Student: The target is a DUF5642 domain-containing protein from Streptomyces: MPATASGGRSLVDAVVFTPADWGRGFTARNPAESTPGTWAVLDGDCRWQRERLPAGVLAGLSRYSVRRDAGGAGSVTVTAVATVHASVTSADGQLVTTLEEVLRCPEQRPRDGELISGLTSTGTPFGAREQNYADDSVLEVGLYAERGGAAQPYRWMLARLGTVVVAVSVTGSKNHPQAELDQLGGNALARMLERVRQRLEAK

The starting nanobody, numbered sequentially along its chain, is: QLQLVESGGGLVQAGGSLRLSCTASGSTYQVGWFRQGPGKEREFVAVILPDGSSSYYVDSVKGRFTISRDNAKNTLYLQMNSLKSEDTAVYYCAASRQLDDKVKPYWGKGTRVTVSS

Structure prediction before any mutation:
């Protein structure tokens, strides 16, 4: 288990999916990564803010990627996140906070001109399969829209392994069957969890 | 439009137990409990997933409180054991439900729990 910010930073750098990890055709968005030493916090008005990491959180990293399909077939937009906590209690608290946020704010504003809506927390991102990927997990589903754009399916898949929380989001278009988007997100989450497991077990 | 009615609050001595209930006037998605102590901000207590498969708690109540739901009765419960003076608060039931094209949060009026030492 990392015990320092430096150890935590090393872990998130190694674990969080890059565009190449997502597969062929994925490239970095602008920005490609979150600001160091910050994480996302939902405020009392259901707006997402970036705040400095609190004392119990050692490191966090988000990477943003996109695949623009040929022939006007639309885009697949993905985010990969990892957060390293000083304790299991703090890491579990982040998962609990995610559930509180959806109950309080089924509509959320990530940025001006963007809306996430219709949010519900449900099941597990791994379906009915065994929970051997993580200690606990949550699947959140809803809709995402940009100003002037059509609403698209939105998924937020989050899992905890020890003191580490990993998450992914996947947004596509009507040209992307939801089952393919769910498989993309679930596979990415499982692969990031395997990277976490290997690092937590290494000596 | 969705109505949530809490019950089961009251005065109890430290170490005692209470069971809160919340009855909804219709079906719900996520349901949970929040509380607001004297002079404090409202805080999250517990949530249970729609199918009842998993429940989650703020750390200060883990092992003492148990959330459950009976979807056939549209009722949410909070069993509170080993109560402490810090648990003194108005307890609010919260639920989400689809209204037209939107999922909206709904809140009950609250039920008061007072834990005396």
């Amino acid at each position: 288990m990392p015990a320092t910010a430096s150890g935590g930073r090393s872990l998130v750098d190694a674990v969080v999916f890059t565009p190449a990890d997502w597969g062929r055709g994925f490239t970095a968005r602008n920005p490609a990564e979150s600001t160091p030493g910050t994480w996302a916090v939902l405020d009392g008005d259901c707006r997402w803010q970036r705040e400095r990491l609190p004392a119990g959180v050692l490191a966090g990293l988000s990477r943003y990627s996109v695949r623009r399909d040929a022939g006007g077939a639309g885009s697949v937009t993905v985010t990969a996140v990892a957060t390293v906590h000083a304790s299991v209690t703090s890491a579990d608290g982040q998962l609990v906070t995610t559930l509180e946020e959806v109950l309080r704010c089924p509509e959320q504003r990530p940025r001006d001109g963007e809306l996430i809506s219709g949010l519900t927390s449900t099941g597990t991102p791994f379906g009915a399969r065994e929970q051997n990927y993580a200690d606990d997990s949550v699947l959140e589903v809803g809709l995402y829209a940009e100003r002037g754009g059509a609403a698209q399916p939105y998924r937020w898949m989050l899992a905890r392994l020890g003191t580490v929380v990993v998450a992914v989001s996947v947004t596509g278009s009507k040209n992307h069957p939801q089952a393919e988007l769910d498989q993309l997100g679930g596979n990415a989450l499982a692969r990031m969890l395997e990277r976490v497991r290997q690092r937590l077990e290494a000596k | 439009q969705l109505q949530l009615v809490e019950s089961g609050g009251g005065l109890v001595q430290a170490g005692g137990s209470l069971r809160l209930s919340c009855t909804a006037s219709g079906s719900t998605y996520q349901v949970g409990w929040f509380r607001q102590g004297p002079g404090k901000e409202r805080e999250f207590v517990a949530v249970i997933l729609p199918d009842g498969s998993s429940s989650y708690y703020v750390d200060s109540v883990k092992g003492r409180f148990t959330i459950s739901r009976d979807n056939a009765k549209n009722t949410l419960y909070l069993q509170m054991n080993s109560l402490k003076s810090e648990d003194t608060a108005v307890y609010y039931c919260a639920a989400s439900r689809q209204l037209d094209d939107k999922v909206k949060p709904y809140w009950g009026k609250g039920t008061r729990v007072t834990v005396s030492s």

Tutor: None of these binders has been made or tested, so every structure and outcome is a prediction.

Student: What does the first trial, serine 54 to lysine, do?

Tutor: The design is predicted to bind far more tightly and becomes the parent, the best so far, on which further substitutions are made. Ser54 has no stable contact. Lys54 forms salt bridges with the target's Glu130 and Asp136 and hydrogen-bonds to its Ser137 backbone. A long, positive side chain appears to suit this acidic patch, outweighing the lost contact between binder Asp59 and target Thr89.

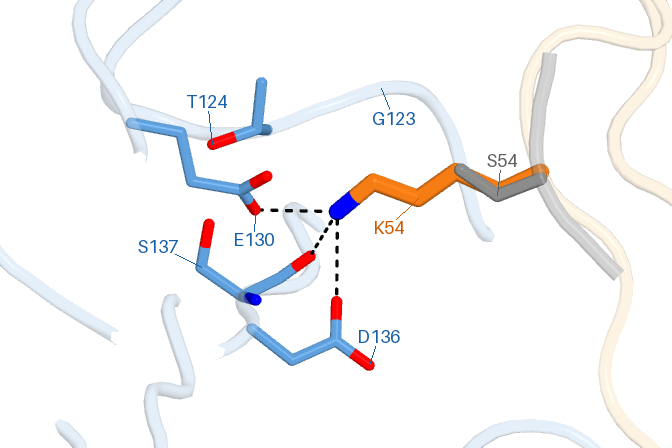
Serine 54 (gray) to lysine (orange), with target residues including Glu130, Asp136 and Ser137 in blue. Dashes in these pictures mark polar contacts in a single prediction; the discussion ignores those that don't recur across predictions.

Student: And valine 103 to isoleucine?

Tutor: The prediction is about level, so the parent stays. Val103 grazes target Pro106, Glu107 and Gly118. The larger isoleucine rests against Pro106 and Gly118, to no evident benefit.

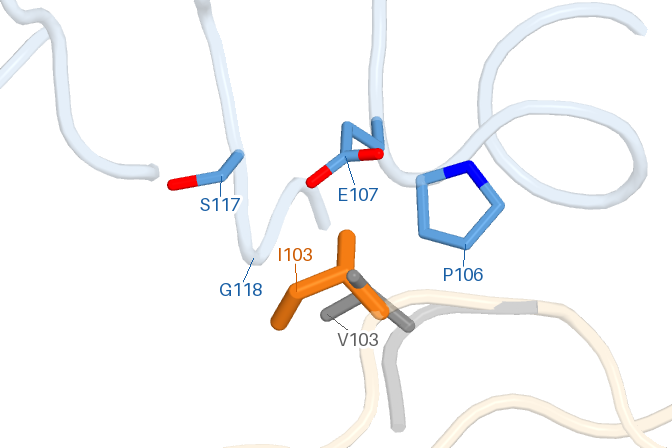
Valine 103 to isoleucine, beside target Pro106, Glu107 and Gly118.

Student: What about glycine 32 to serine?

Tutor: It comes out far behind in the prediction and is dropped. Either residue only brushes target Leu103, but binder Ala94 loses its contact with that leucine, and binder Leu49 leaves target Ser121. Perhaps even a small side chain here disturbs the surrounding fit.

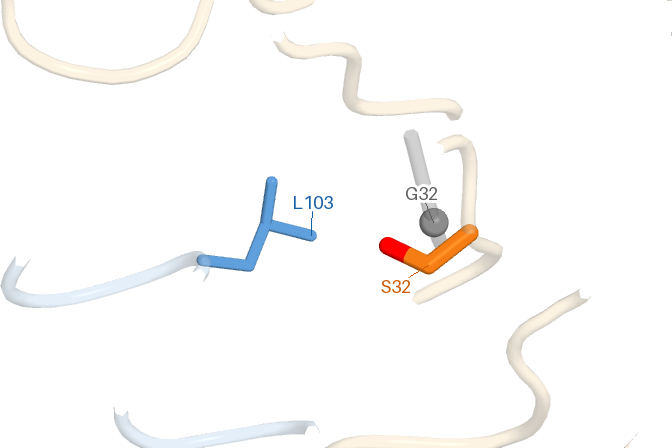
Glycine 32 to serine, near target Leu103.

Student: What happens with valine 31 to alanine plus valine 103 to glutamate?

Tutor: By the model, this design is more likely to bind, and it becomes the parent. Position 31 skims target Leu103 before and after. Glu103 lies against target Glu107, despite their shared negative charge. These contacts don't explain the gain, and this trial alone cannot credit either substitution.

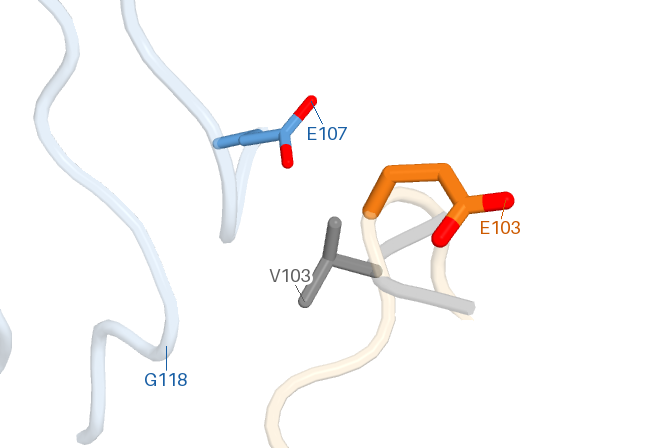
Valine 103 to glutamate, with target Glu107 and Gly118.

Student: Suppose we change lysine 54 back to serine?

Tutor: That is predicted to bind more weakly, so lysine stays. The salt bridges to target Glu130 and Asp136 vanish, along with the bond to Ser137, which supports the idea that they matter.

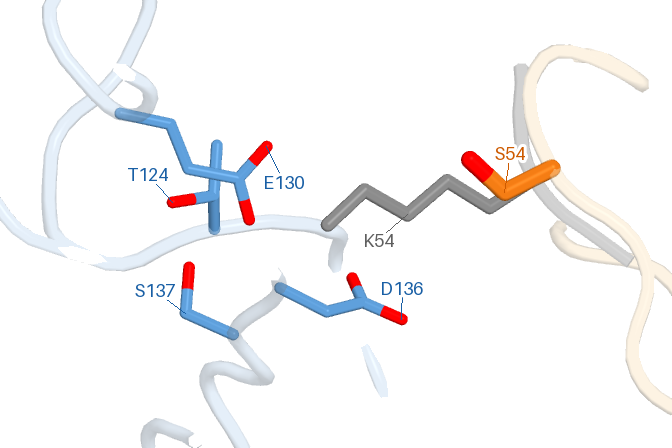
Lysine 54 to serine, facing target Glu130, Asp136 and Ser137.

Student: How about glutamine 30 to methionine with glutamate 103 to isoleucine?

Tutor: Predicted binding hardly changes, and neither is kept. Gln30 contacts target Leu103 and Thr120 and hydrogen-bonds to the Leu119 backbone. Methionine trades that bond for added contact with target Leu99, Val102 and Ser121. Isoleucine removes the like-charge pairing and meets target Pro106, Gly118 and Thr120, while binder Pro105 loses target Arg104. Gains and losses may cancel.

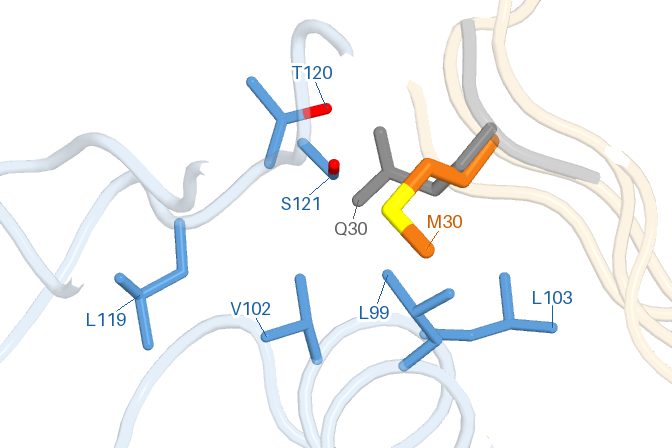
Glutamine 30 to methionine, among target Leu99, Val102, Leu103, Leu119 and Thr120.

Student: And glutamate 103 to phenylalanine?

Tutor: The model makes it less likely to bind, so glutamate remains. The ring sits against target Ser117 instead of Glu107, and binder Gln30 loses its bond to target Leu119. An aromatic group may be too bulky here.

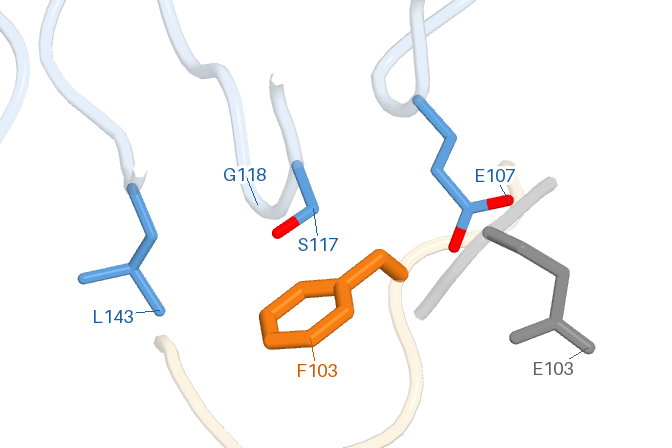
Glutamate 103 to phenylalanine, with target Glu107 and Ser117.

Student: What does leucine 49 to asparagine do?

Tutor: It is predicted to bind far more weakly and is discarded. Leucine fits against target Ser121, whereas asparagine scarcely reaches that residue or target Leu99. Binder Tyr56 gains target Leu95, but binder Pro105 loses target Pro106. A polar amide probably fills this space less well than leucine's hydrocarbon.

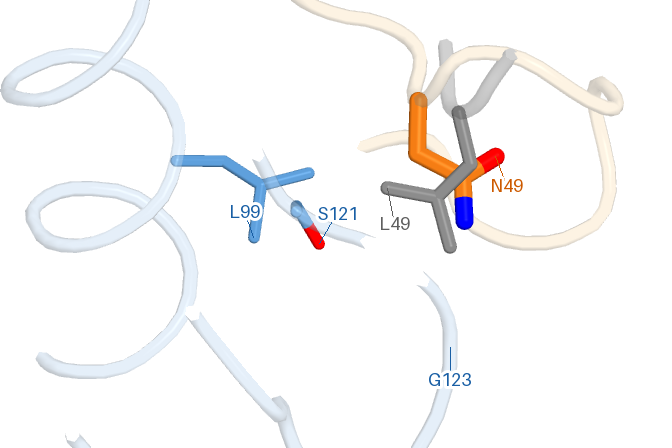
Leucine 49 to asparagine, near target Leu99, Ser121 and Gly123.

Student: And proline 50 to methionine?

Tutor: It comes out about even in the prediction, leaving the parent unchanged. Proline only grazes target Ser121 and methionine finds no lasting partner, so little seems at stake.

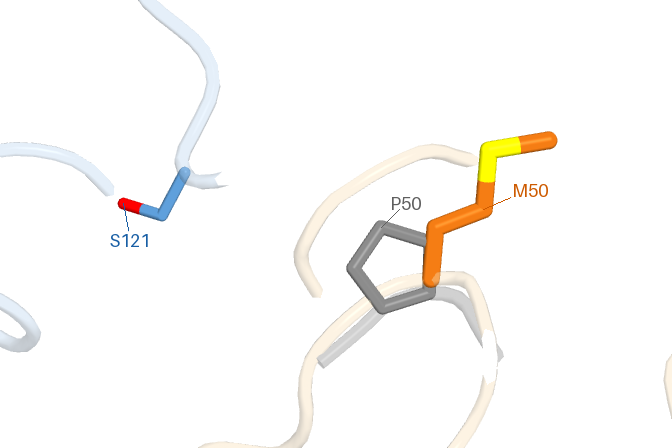
Proline 50 to methionine, with target Ser121.

Student: What about glutamine 30 to methionine alone?

Tutor: By the model it is about as likely to bind, and glutamine stays. Methionine again exchanges the bond to target Leu119 for broader, largely nonpolar contact. Binder Phe34 gains target Arg104 and the binder's own Leu99 gains target Val141, while binder Leu49 loses target Ser121. It looks like an even trade.

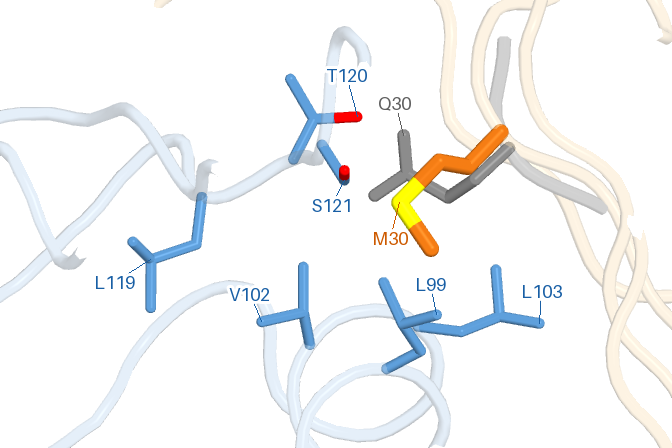
Glutamine 30 to methionine, beside target Val102, Leu103, Leu119 and Ser121.

Student: How does glutamate 103 to serine fare?

Tutor: It is predicted to bind about as tightly, so the parent holds. Serine still contacts target Glu107, without the negative charge. Any repulsion in the parent therefore seems to cost little.

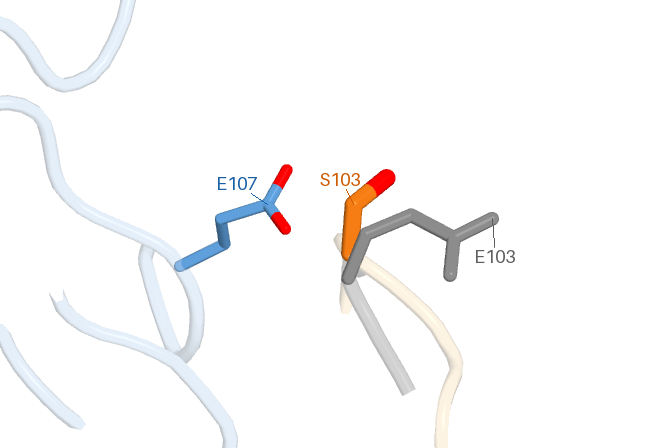
Glutamate 103 to serine, next to target Glu107.

Student: And glutamine 30 to methionine with glutamine 98 to glutamate?

Tutor: The pair roughly ties with the parent in the prediction and isn't kept. Met30 makes the same trade, and neither residue at 98 engages the target consistently. Binder Pro50 gains target Thr122 and binder Ser96 hydrogen-bonds to target Thr120, but Leu49 again loses target Ser121.

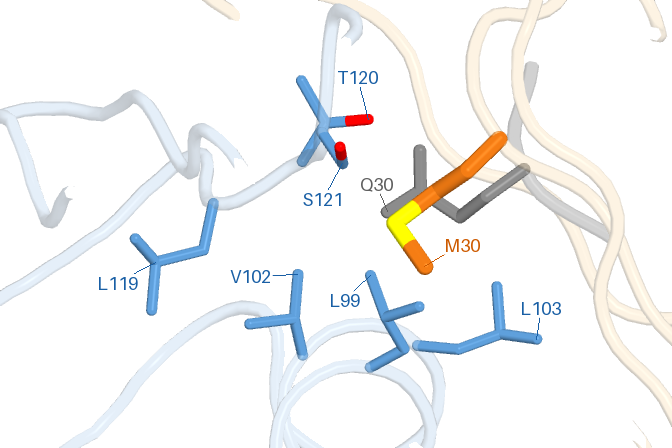
Glutamine 30 to methionine, with target Leu103, Leu119, Thr120 and Ser121.

Student: What if glutamine 30 to methionine accompanies proline 50 to methionine?

Tutor: Predicted binding is much the same, and the parent stands. Met30 again gains contact at the expense of its backbone bond, while Met50 gives up proline's faint touch on target Ser121. Contacts gained by binder Phe34, Ser96 and Leu99 may offset those lost by binder Leu49 and Pro105.

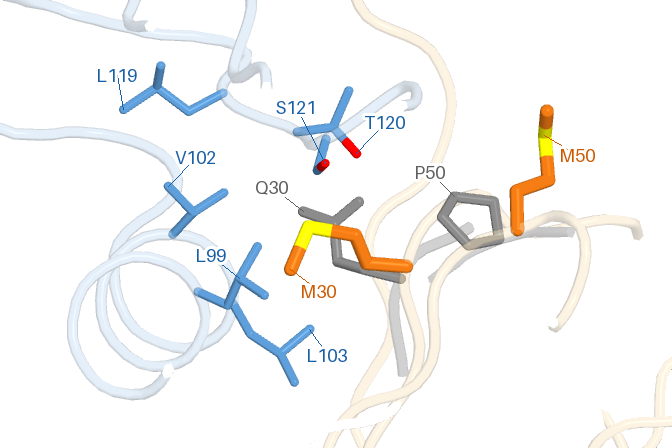
Glutamine 30 and proline 50 each to methionine, with target Leu99, Leu103, Thr120 and Ser121.

Student: What about tyrosine 56 to isoleucine?

Tutor: That design is far less likely to bind, by the model, so tyrosine stays. Both residues lie against target Val96 and Leu99, but only tyrosine reaches target Asp136 and hydrogen-bonds to it. Other contacts shift too: binder Gln30 moves its backbone bond from target Leu119 to Leu99, and binder Val47 loses target Leu103. Tyrosine's reach and hydroxyl probably help seat the binder.

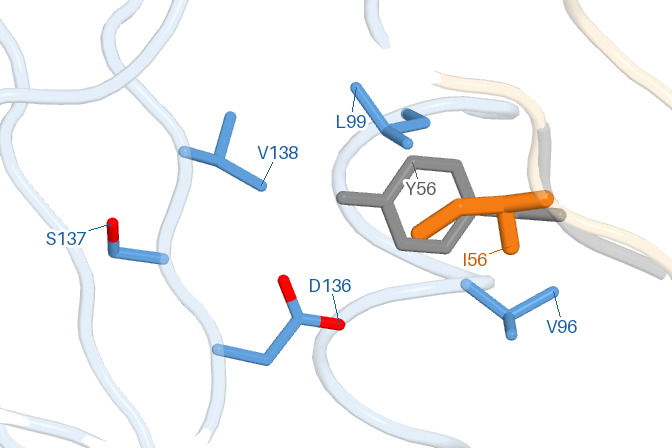
Tyrosine 56 to isoleucine, facing target Val96, Leu99 and Asp136.

Student: And glutamate 103 back to valine?

Tutor: The prediction is about level, and glutamate is retained. Valine meets target Pro106 and Gly118 instead of Glu107, while binder Gln30 and Pro105 lose contact with target Thr120 and Arg104, respectively. Since this variant keeps Ala31 and holds its ground, alanine probably accounts for the earlier joint gain, though its contacts don't show why.

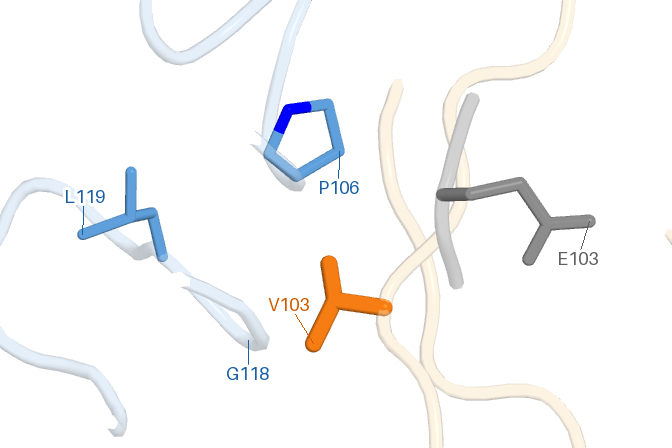
Glutamate 103 to valine, with the old binder laid onto the new pose near target Pro106 and Gly118.

Student: Which design is best overall?

Tutor: The one combining valine 31 to alanine, serine 54 to lysine and valine 103 to glutamate. It is predicted to bind far more tightly than the start, with a confidently modelled interface: QLQLVESGGGLVQAGGSLRLSCTASGSTYQAGWFRQGPGKEREFVAVILPDGSKSYYVDSVKGRFTISRDNAKNTLYLQMNSLKSEDTAVYYCAASRQLDDKEKPYWGKGTRVTVSS

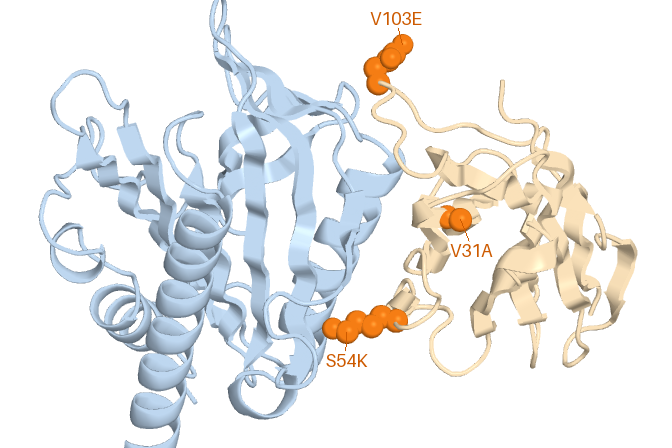
The final complex, with the target pale blue, the binder pale orange and the side chains that differ from the start as orange spheres.

Student: So what does this target want from a binder?

Tutor: The predictions favor a long, positive side chain at binder position 54, facing target Glu130 and Asp136. They also favor tyrosine at 56, spanning the target's hydrophobic helix surface and Asp136, and nonpolar leucine at 49, against target Ser121. Small residues suit 32 and probably 31: glycine and alanine, respectively.

Binder Phe34, Phe44, Val47 and Ala94 cover the target helix from Val96 to Leu103, and binder Lys62 pairs with target Asp92, though no trial varies them. Position 30 accepts glutamine or methionine, 50 and 98 tolerate the substitutions tried, and 103 takes glutamate, serine, valine or isoleucine about equally.

The predictions disfavor serine at 32 or 54, asparagine at 49, isoleucine at 56 and phenylalanine at 103.